# Shaping a nanobody against a prophage minor tail Z family protein

A phenylalanine in a loop marks this site on the target, a prophage minor tail Z family protein from Betaproteobacteria. The starting nanobody meets it in two ways, pairing with its backbone and resting aromatic rings against it.

Target sequence, possibly one domain of the protein: MLKLNVHADVKGVATSLTRYVGEHQKAVVRALNKTAMQARTAAALEVRSAGYNIKSSAIKSSFAVQRASRGKLVAVLKSTGRPVALINYGARQGKNGVSVQVKAGRTVLRHAFIATMRNGHKGVFERTGKTHKKVMRNGKVVRSGLPIKELFGPSIPQSLANDAVQKALMKKIREKFPQILKHELAFIASKR

Starting nanobody: EVQLVESGGGLVQAGGSLRLFCAASGFTFSSSSMAWLRQAPGKRREWVATISSGGSLVYADSVKDRFTISRDNAKNTVSLQMNSLKPEDTAIYFCARLKGGFVFAYDDDDAYWGQGTQVTVSS

In silico complex, binder last:
């Protein structure tokens, strides 16, 4: 699980706003929440810019947003998700195994193969042993197919933990929050 | 019960080499995918390398071409040969048994972990 905190730790803004009426606190809350939503979009961009072969929509949908409120001046983005099946990392069957592209550049998994199961599930697999698995059916030992297991690559939270992604994302948050807050405060002033 | 014991850590100069070892017991080693992870001070645990039960090798970009993972199914051991070490490689290194078809380990639910062995690379 990866957690991103969008916090009001910007240049003393939180301290000065404790002296103002609720309209200024509303502006901080709105700015934190808008920054969090922009951070979610920026996270998808930065993961893909770091070369991860993951769809933007999957990255964005991995986030749960805990919104800021007047009682809690922090917005939290939590990314969760299971490992991504290697079939979704540009898998191609070759003579010497399966090639995949997790990031820029391809890796060959020499003993892997692409298969489609009876239920229509397509995946990248490898065998786990030399002997067919024996199973009971109607009180009788029968031979099932060779033991196989599906292979998985990095999860979305793991891609977000990449140092370059983190650095770029944090830079965008630090730049965007003051800009959005200034706009929200100006809007309140214009409504008077 | 799954037991993983790492060894071979120590202090080494930048550009040097170390070989880590992991002794495994309490499971069917030859059918398990094995990995190394590391945790630098103040950082999250990060995946380093995997050797699958089928013999496929996968490396993190930061260690590719410098580190070599290997296994000995007769001795139930996993090794990590680390060459051209950098100060950035300073971390506690963990041996892991991966669950299911995982090729990467990044979550406590994905693997069983050892206690770790310290690697310190001085500049």
């Amino acid at each position: 699980m990866l957690k991103l905190n969008v916090h009001a730790d910007v240049k003393g803004v939180a301290t000065s706003l404790t002296r103002y009426v609720g309209e200024h606190q509303k502006a901080v809350v709105r700015a934190l929440n808008k920054t969090a939503m922009q951070a979610r979009t920026a996270a998808a961009l930065e993961v893909r810019s770091a070369g991860y072969n993951i769809k933007s929509s999957a990255i964005k949908s991995s986030f749960a947003v805990q919104r800021a409120s007047r009682g809690k001046l922090v917005a939290v983005l939590k990314s969760t998700g299971r490992p991504v099946a290697l079939i979704n990392y540009g898998a191609r069957q070759g003579k010497n195994g399966v090639s995949v592209q997790v990031k820029a550049g391809r890796t060959v998994l020499r003993h892997a193969f692409i298969a489609t199961m009876r239920n229509g599930h397509k995946g990248v697999f490898e065998r786990t042993g030399k002997t067919h698995k024996k199973v009971m059916r109607n009180g009788k030992v029968v031979r099932s197919g060779l033991p196989i297991k599906e292979l998985f690559g990095p999860s979305i939270p793991q891609s977000l933990a990449n140092d370059a992604v983190q650095k770029a994302l944090m830079k965008k948050i630090r730049e965007k929050f003051p800009q959005i807050l200034k706009h929200e405060l100006a809007f309140i002033a214009s409504k008077r | 019960e799954v037991q993983l014991v790492e060894s071979g850590g120590g202090l080494v100069q930048a550009g040097g080499s170390l070989r880590l070892f992991c002794a495994a017991s309490g499971f069917t080693f030859s059918s398990s995918s094995m990995a190394w992870l590391r945790q630098a001070p103040g950082k999250r645990r990060e995946w380093v390398a995997t050797i699958s039960s089928g013999g496929s090798l996968v490396y993190a970009d930061s260690v590719k071409d410098r580190f070599t993972i290997s296994r000995d199914n007769a001795k139930n051991t996993v090794s990590l040969q680390m060459n051209s070490l950098k100060p950035e490689d300073t971390a506690i290194y963990f041996c892991a048994r991966l669950k299911g078809g995982f090729v990467f380990a990044y979550d406590d639910d994905d693997a069983y972990w050892g206690q770790g062995t310290q690697v310190t690379v001085s500049s």

Nothing here is measured in a lab: the structures are computed, and each effect is judged from the modelled interface. Numbering runs sequentially along each chain and follows no antibody scheme.

That phenylalanine is target F152, and its backbone partners are G101 and V103 in the binder's CDR3. Alongside, CDR2 hydrogen-bonds to target E126. Each candidate is built on the running best and compared with it.

## First contacts across the three loops

The first candidate combines S31A in CDR1 with L57F in CDR2, and it underperforms in silico. Originally, binder S31 only grazes target K149, and binder L57 only grazes target T107. The edited nanobody cannot be placed reliably, so the contacts offer no explanation and neither edit can be singled out.

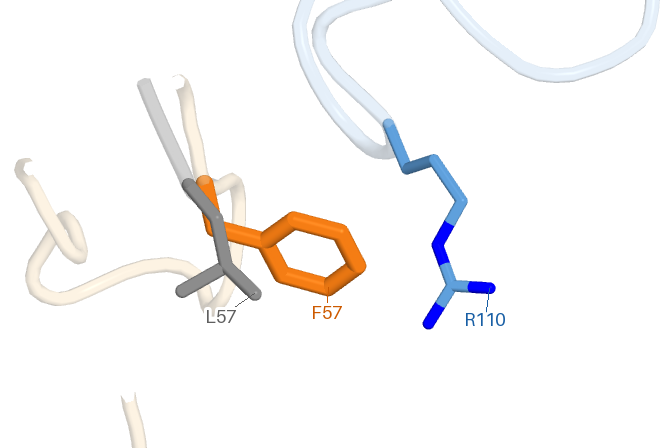
The binder's L57F edit near target R110, with the old side chain in gray, the new one in orange and the target residue in blue. Each close-up shows one of several predicted models, with close polar atoms joined by dashes; the text counts only contacts that most of the models share.

G101I, in CDR3, is predicted to weaken binding greatly. The glycine forms a main-chain hydrogen bond with target F152, while the isoleucine version has no dependable modelled position. Glycine takes little room and allows unusual backbone angles, and either property may matter here.

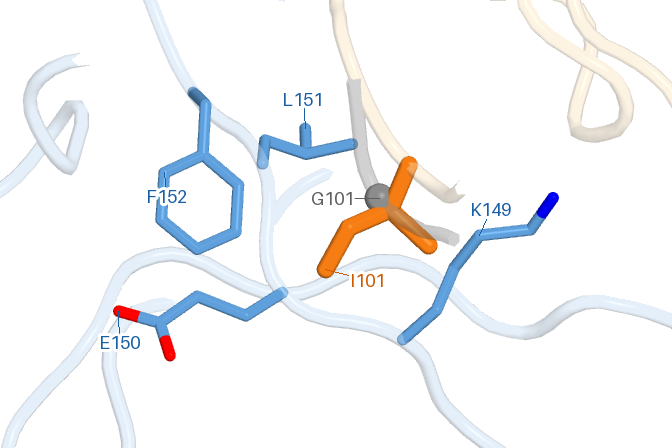
G101I beside target K149, E150, L151 and F152.

With G54A in CDR2, predicted affinity rises. The glycine's backbone hydrogen-bonds to target E126, whereas the alanine's bonds to target H111, and the new residue nestles against both. Binder S56 gains a hydrogen bond to E126, while binder S53 loses its bonds to E126 and K149. The added methyl group probably fills a small space and reseats the loop. This candidate becomes the running best.

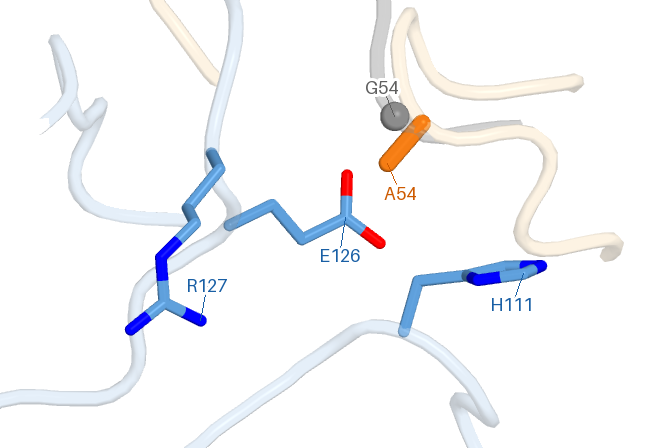
G54A with target H111, E126 and R127.

Pairing S31D in CDR1 with F102R in CDR3 brings a predicted gain. Binder position 31 trades a backbone hydrogen bond to target K149 for faint contact with T128 and K149. Binder F102 lies against target P83 and F152, which the arginine merely brushes. These thinner contacts do not explain the gain. Aspartate might be drawn to the nearby lysine's charge, but neither edit is tested alone. Both join G54A in the running best.

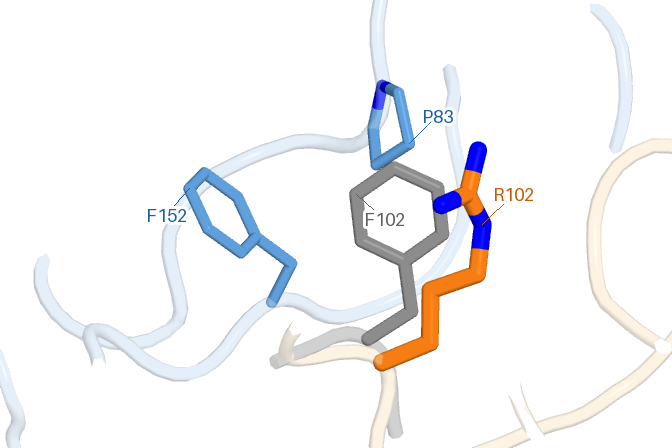
F102R next to target P83 and F152.

## CDR3 along the F152 loop

Y106F leaves predicted affinity about level and is not kept. Both rings lie against target P154 and Q158, which suggests that the tyrosine's hydroxyl adds little.

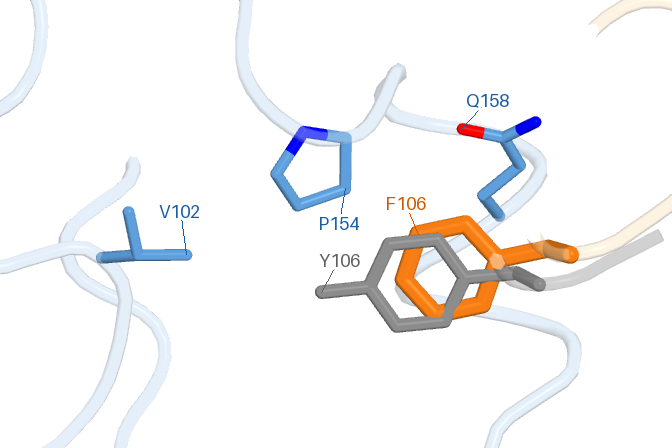
Y106F with target V102, P154 and Q158.

G101E produces a large predicted loss. The glutamate keeps the main-chain bond to target F152, presses against F152 and K149, and forms a salt bridge with that lysine. Further along, however, binder Y106 loses contact with target Q158. Making room for a side chain may strain or shift CDR3 at a cost the new contacts cannot repay.

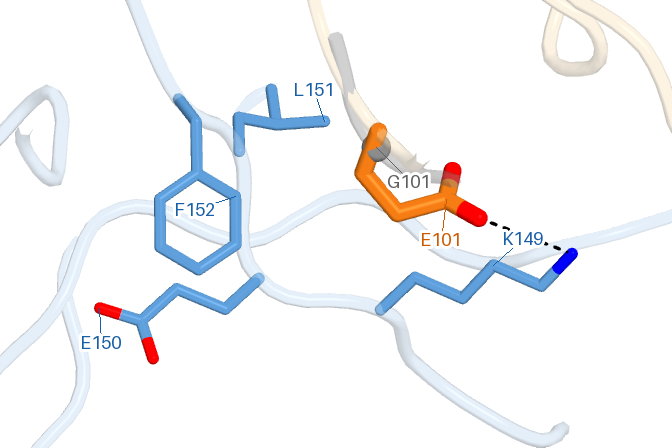
G101E alongside the target stretch from K149 to F152.

The candidate carrying G101W and Y106F is expected to be a much weaker binder. The tryptophan leans on target T128 and K149, but the glycine's main-chain bond to F152 is gone. Binder F106 keeps the tyrosine's contacts. Since Y106F alone is neutral, G101W is the likely cause. Branched, charged and aromatic replacements all fare badly, pointing to a need for glycine itself.

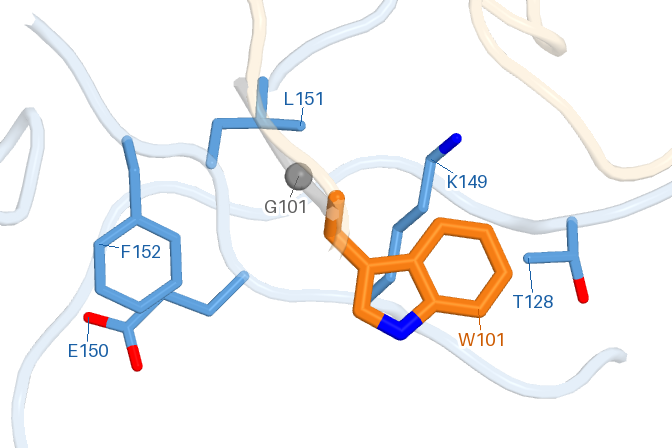
G101W among target T128 and residues K149 to F152.

Y106H makes no appreciable difference in silico, so the tyrosine stays. Histidine covers the same target residues, P154 and Q158. A smaller, more polar ring apparently offers enough flat surface for the proline.

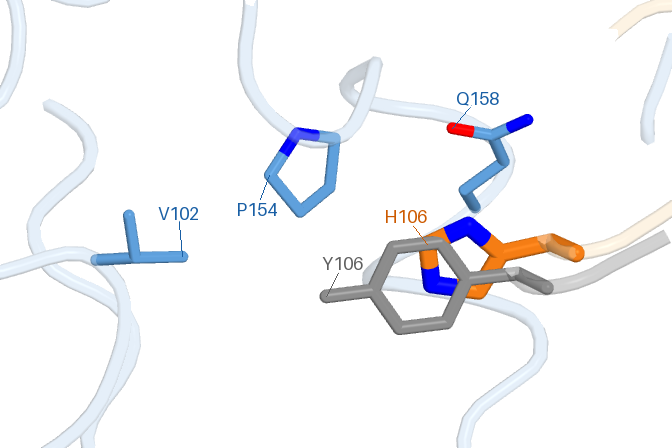
Y106H near target V102, P154 and Q158.

## Around K149 and the T107–L109 strand

With S53Y in CDR2, predicted binding holds steady. The serine just reaches target K149, while the tyrosine spreads over E126, R127, T128 and K149 and hydrogen-bonds to the E126 backbone. The cost of stripping water from these polar residues may cancel the added contact. The edit is not carried forward.

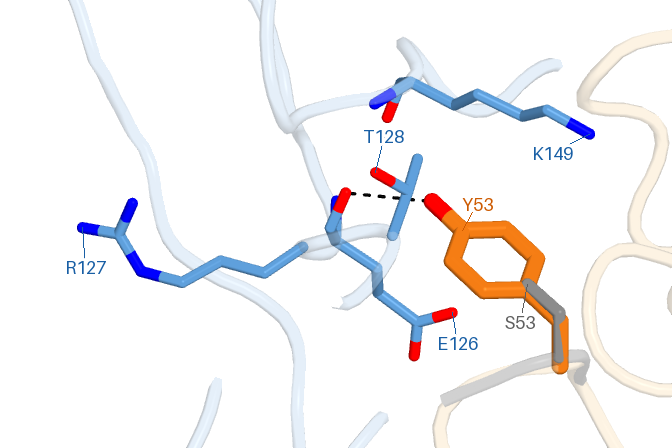
S53Y with target E126, R127, T128 and K149.

S33G, in CDR1, is neutral in silico and is also left behind. Serine and glycine both make only glancing contact with target K149, so there seems to be little to lose.

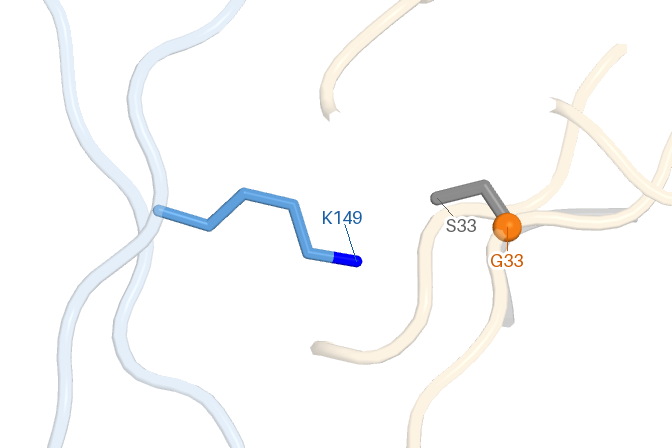
S33G near target K149.

V58E, in CDR2, makes predicted affinity fall steeply. The valine sits against T107 and L109 on a target strand, and the glutamate retains only L109. Binder A54 also loses its packing with target E126, and binder S56 loses both its L109 contact and its hydrogen bond to the H111 backbone. A compact, nonpolar side chain probably suits this patch and steadies the rest of CDR2.

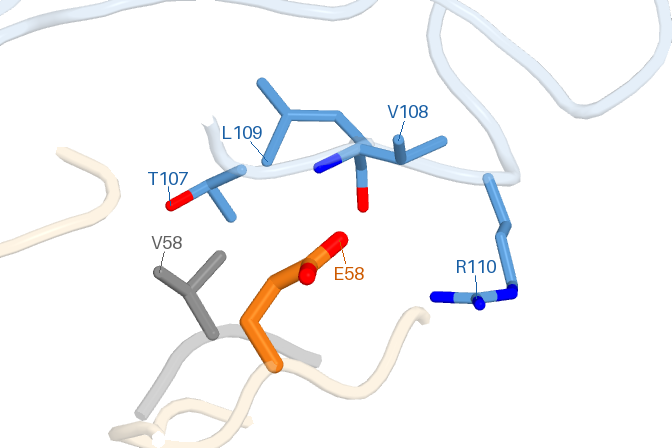
V58E beside target T107, V108, L109 and R110.

The CDR3 edit G100Q performs about like the running best in silico and is not adopted. The glycine skims target K149, and the glutamine skims both K149 and F152. Binder position 100 thus appears to have room for a side chain, unlike its neighbor at 101.

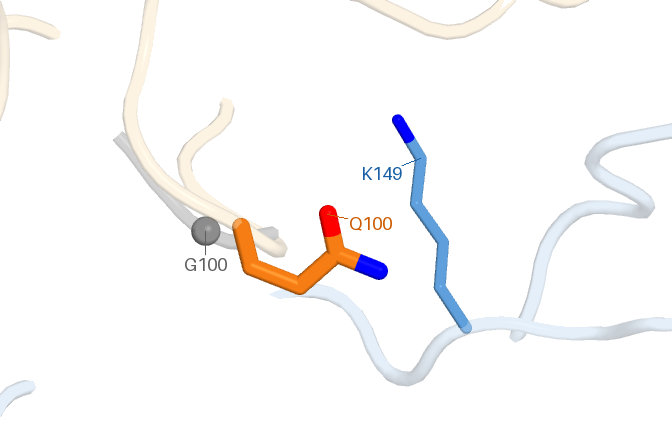
G100Q next to target K149.

## CDR2 and CDR3 together

V58D with V103I is predicted to weaken binding sharply. The aspartate touches and hydrogen-bonds to target T107 but gives up L109. The isoleucine preserves the valine's packing with target L151 and its main-chain bond to F152, and also reaches L86. Elsewhere, binder S33 gains a hydrogen bond to target K149. Given V58E, the new charge is the likelier cause, although the effect of V103I alone is unknown.

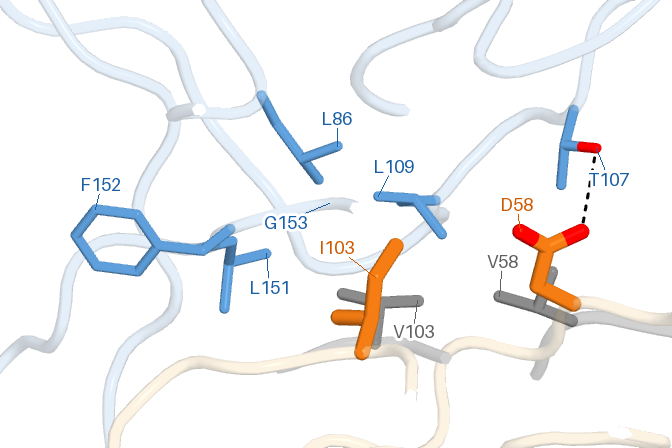
V103I and V58D with target L86, T107, L109, L151, F152 and G153.

A candidate with V58Q and Y106S underperforms by a wide margin in silico. The glutamine still meets target T107 and L109, yet E126 loses its packing with binder A54 and its hydrogen bond from binder S56. Serine at 106 gives up target P154 and scarcely reaches Q158. The loss could come from polarity at 58, the missing ring at 106, or both.

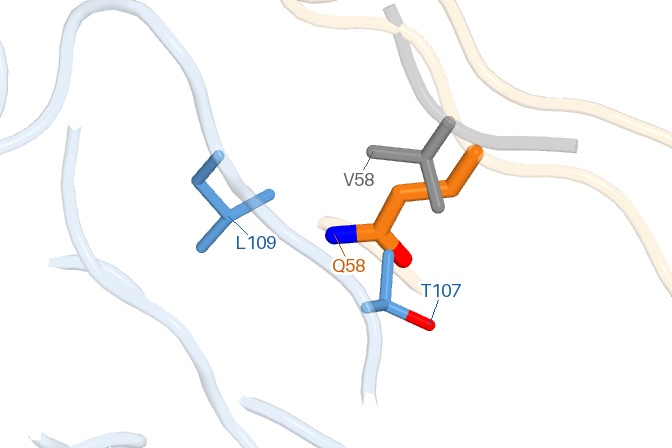
V58Q against target T107 and L109.

Combining A54Y and F104V gives a large predicted loss. The tyrosine keeps the alanine's partners, target H111 and E126, extends to R127 and G129, and makes a backbone hydrogen bond to H111. Binder F104 spans target V102, G153 and P154, but valine reaches only P154. Binder S33 gains a hydrogen bond to target K149, and binder V103 picks up target L86. Lost aromatic packing is a plausible cause, as is excess bulk at 54, and this candidate cannot separate them.

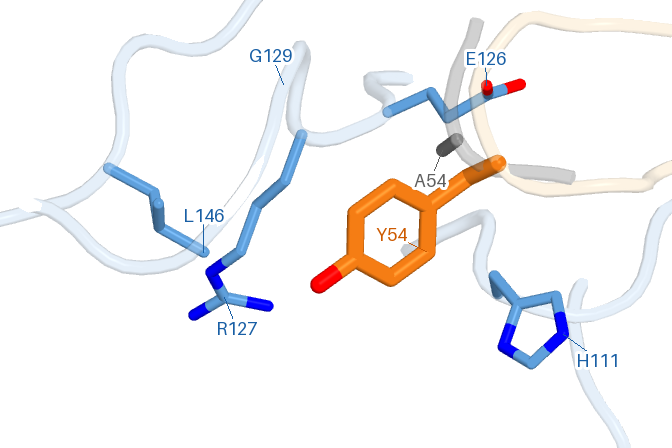
A54Y with target H111, E126, R127, G129 and L146.

## The whole interface

The best design overall carries S31D, G54A and F102R. It is expected to be a far stronger binder than the start, and its interface is modelled with moderate confidence.

Its sequence: EVQLVESGGGLVQAGGSLRLFCAASGFTFSDSSMAWLRQAPGKRREWVATISSAGSLVYADSVKDRFTISRDNAKNTVSLQMNSLKPEDTAIYFCARLKGGRVFAYDDDDAYWGQGTQVTVSS

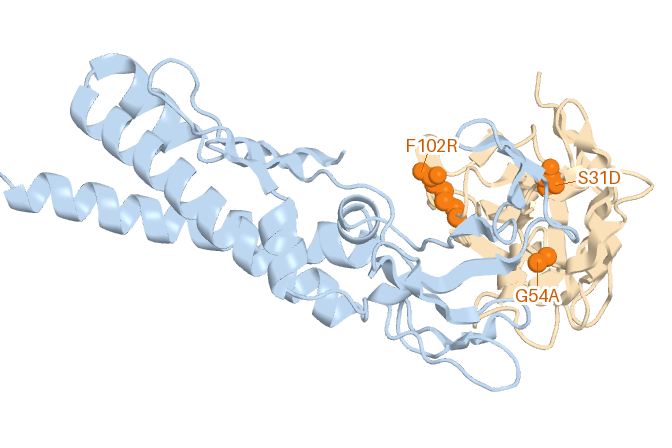
The final complex, with the target in pale blue, the binder in pale orange and the side chains of S31D, G54A and F102R as orange spheres.

The predictions favor a CDR3 that pairs with the backbone of target F152 through glycine at 101 and valine at 103, with that valine also covering L151. The best design keeps phenylalanine at 104 over target V102, G153 and P154, and a ring at 106, where tyrosine, phenylalanine and histidine serve about equally. Binder D107 and D110 hydrogen-bond to target Q158, and framework R44 forms a salt bridge with target D163, though no candidate tests these positions.

In CDR2, the predictions favor alanine at 54 against target H111 and E126, and nonpolar valine at 58 on T107 and L109, with the serines at 52 and 56 hydrogen-bonding to E126. Binder D31 and R102 are supported only as a pair. The edits to avoid are a side chain at 101, a charged or probably any polar residue at 58, and, less certainly, removal of the rings at 104 and 106 or added bulk at 54. Extra contacts alone do not ensure a predicted gain on this target.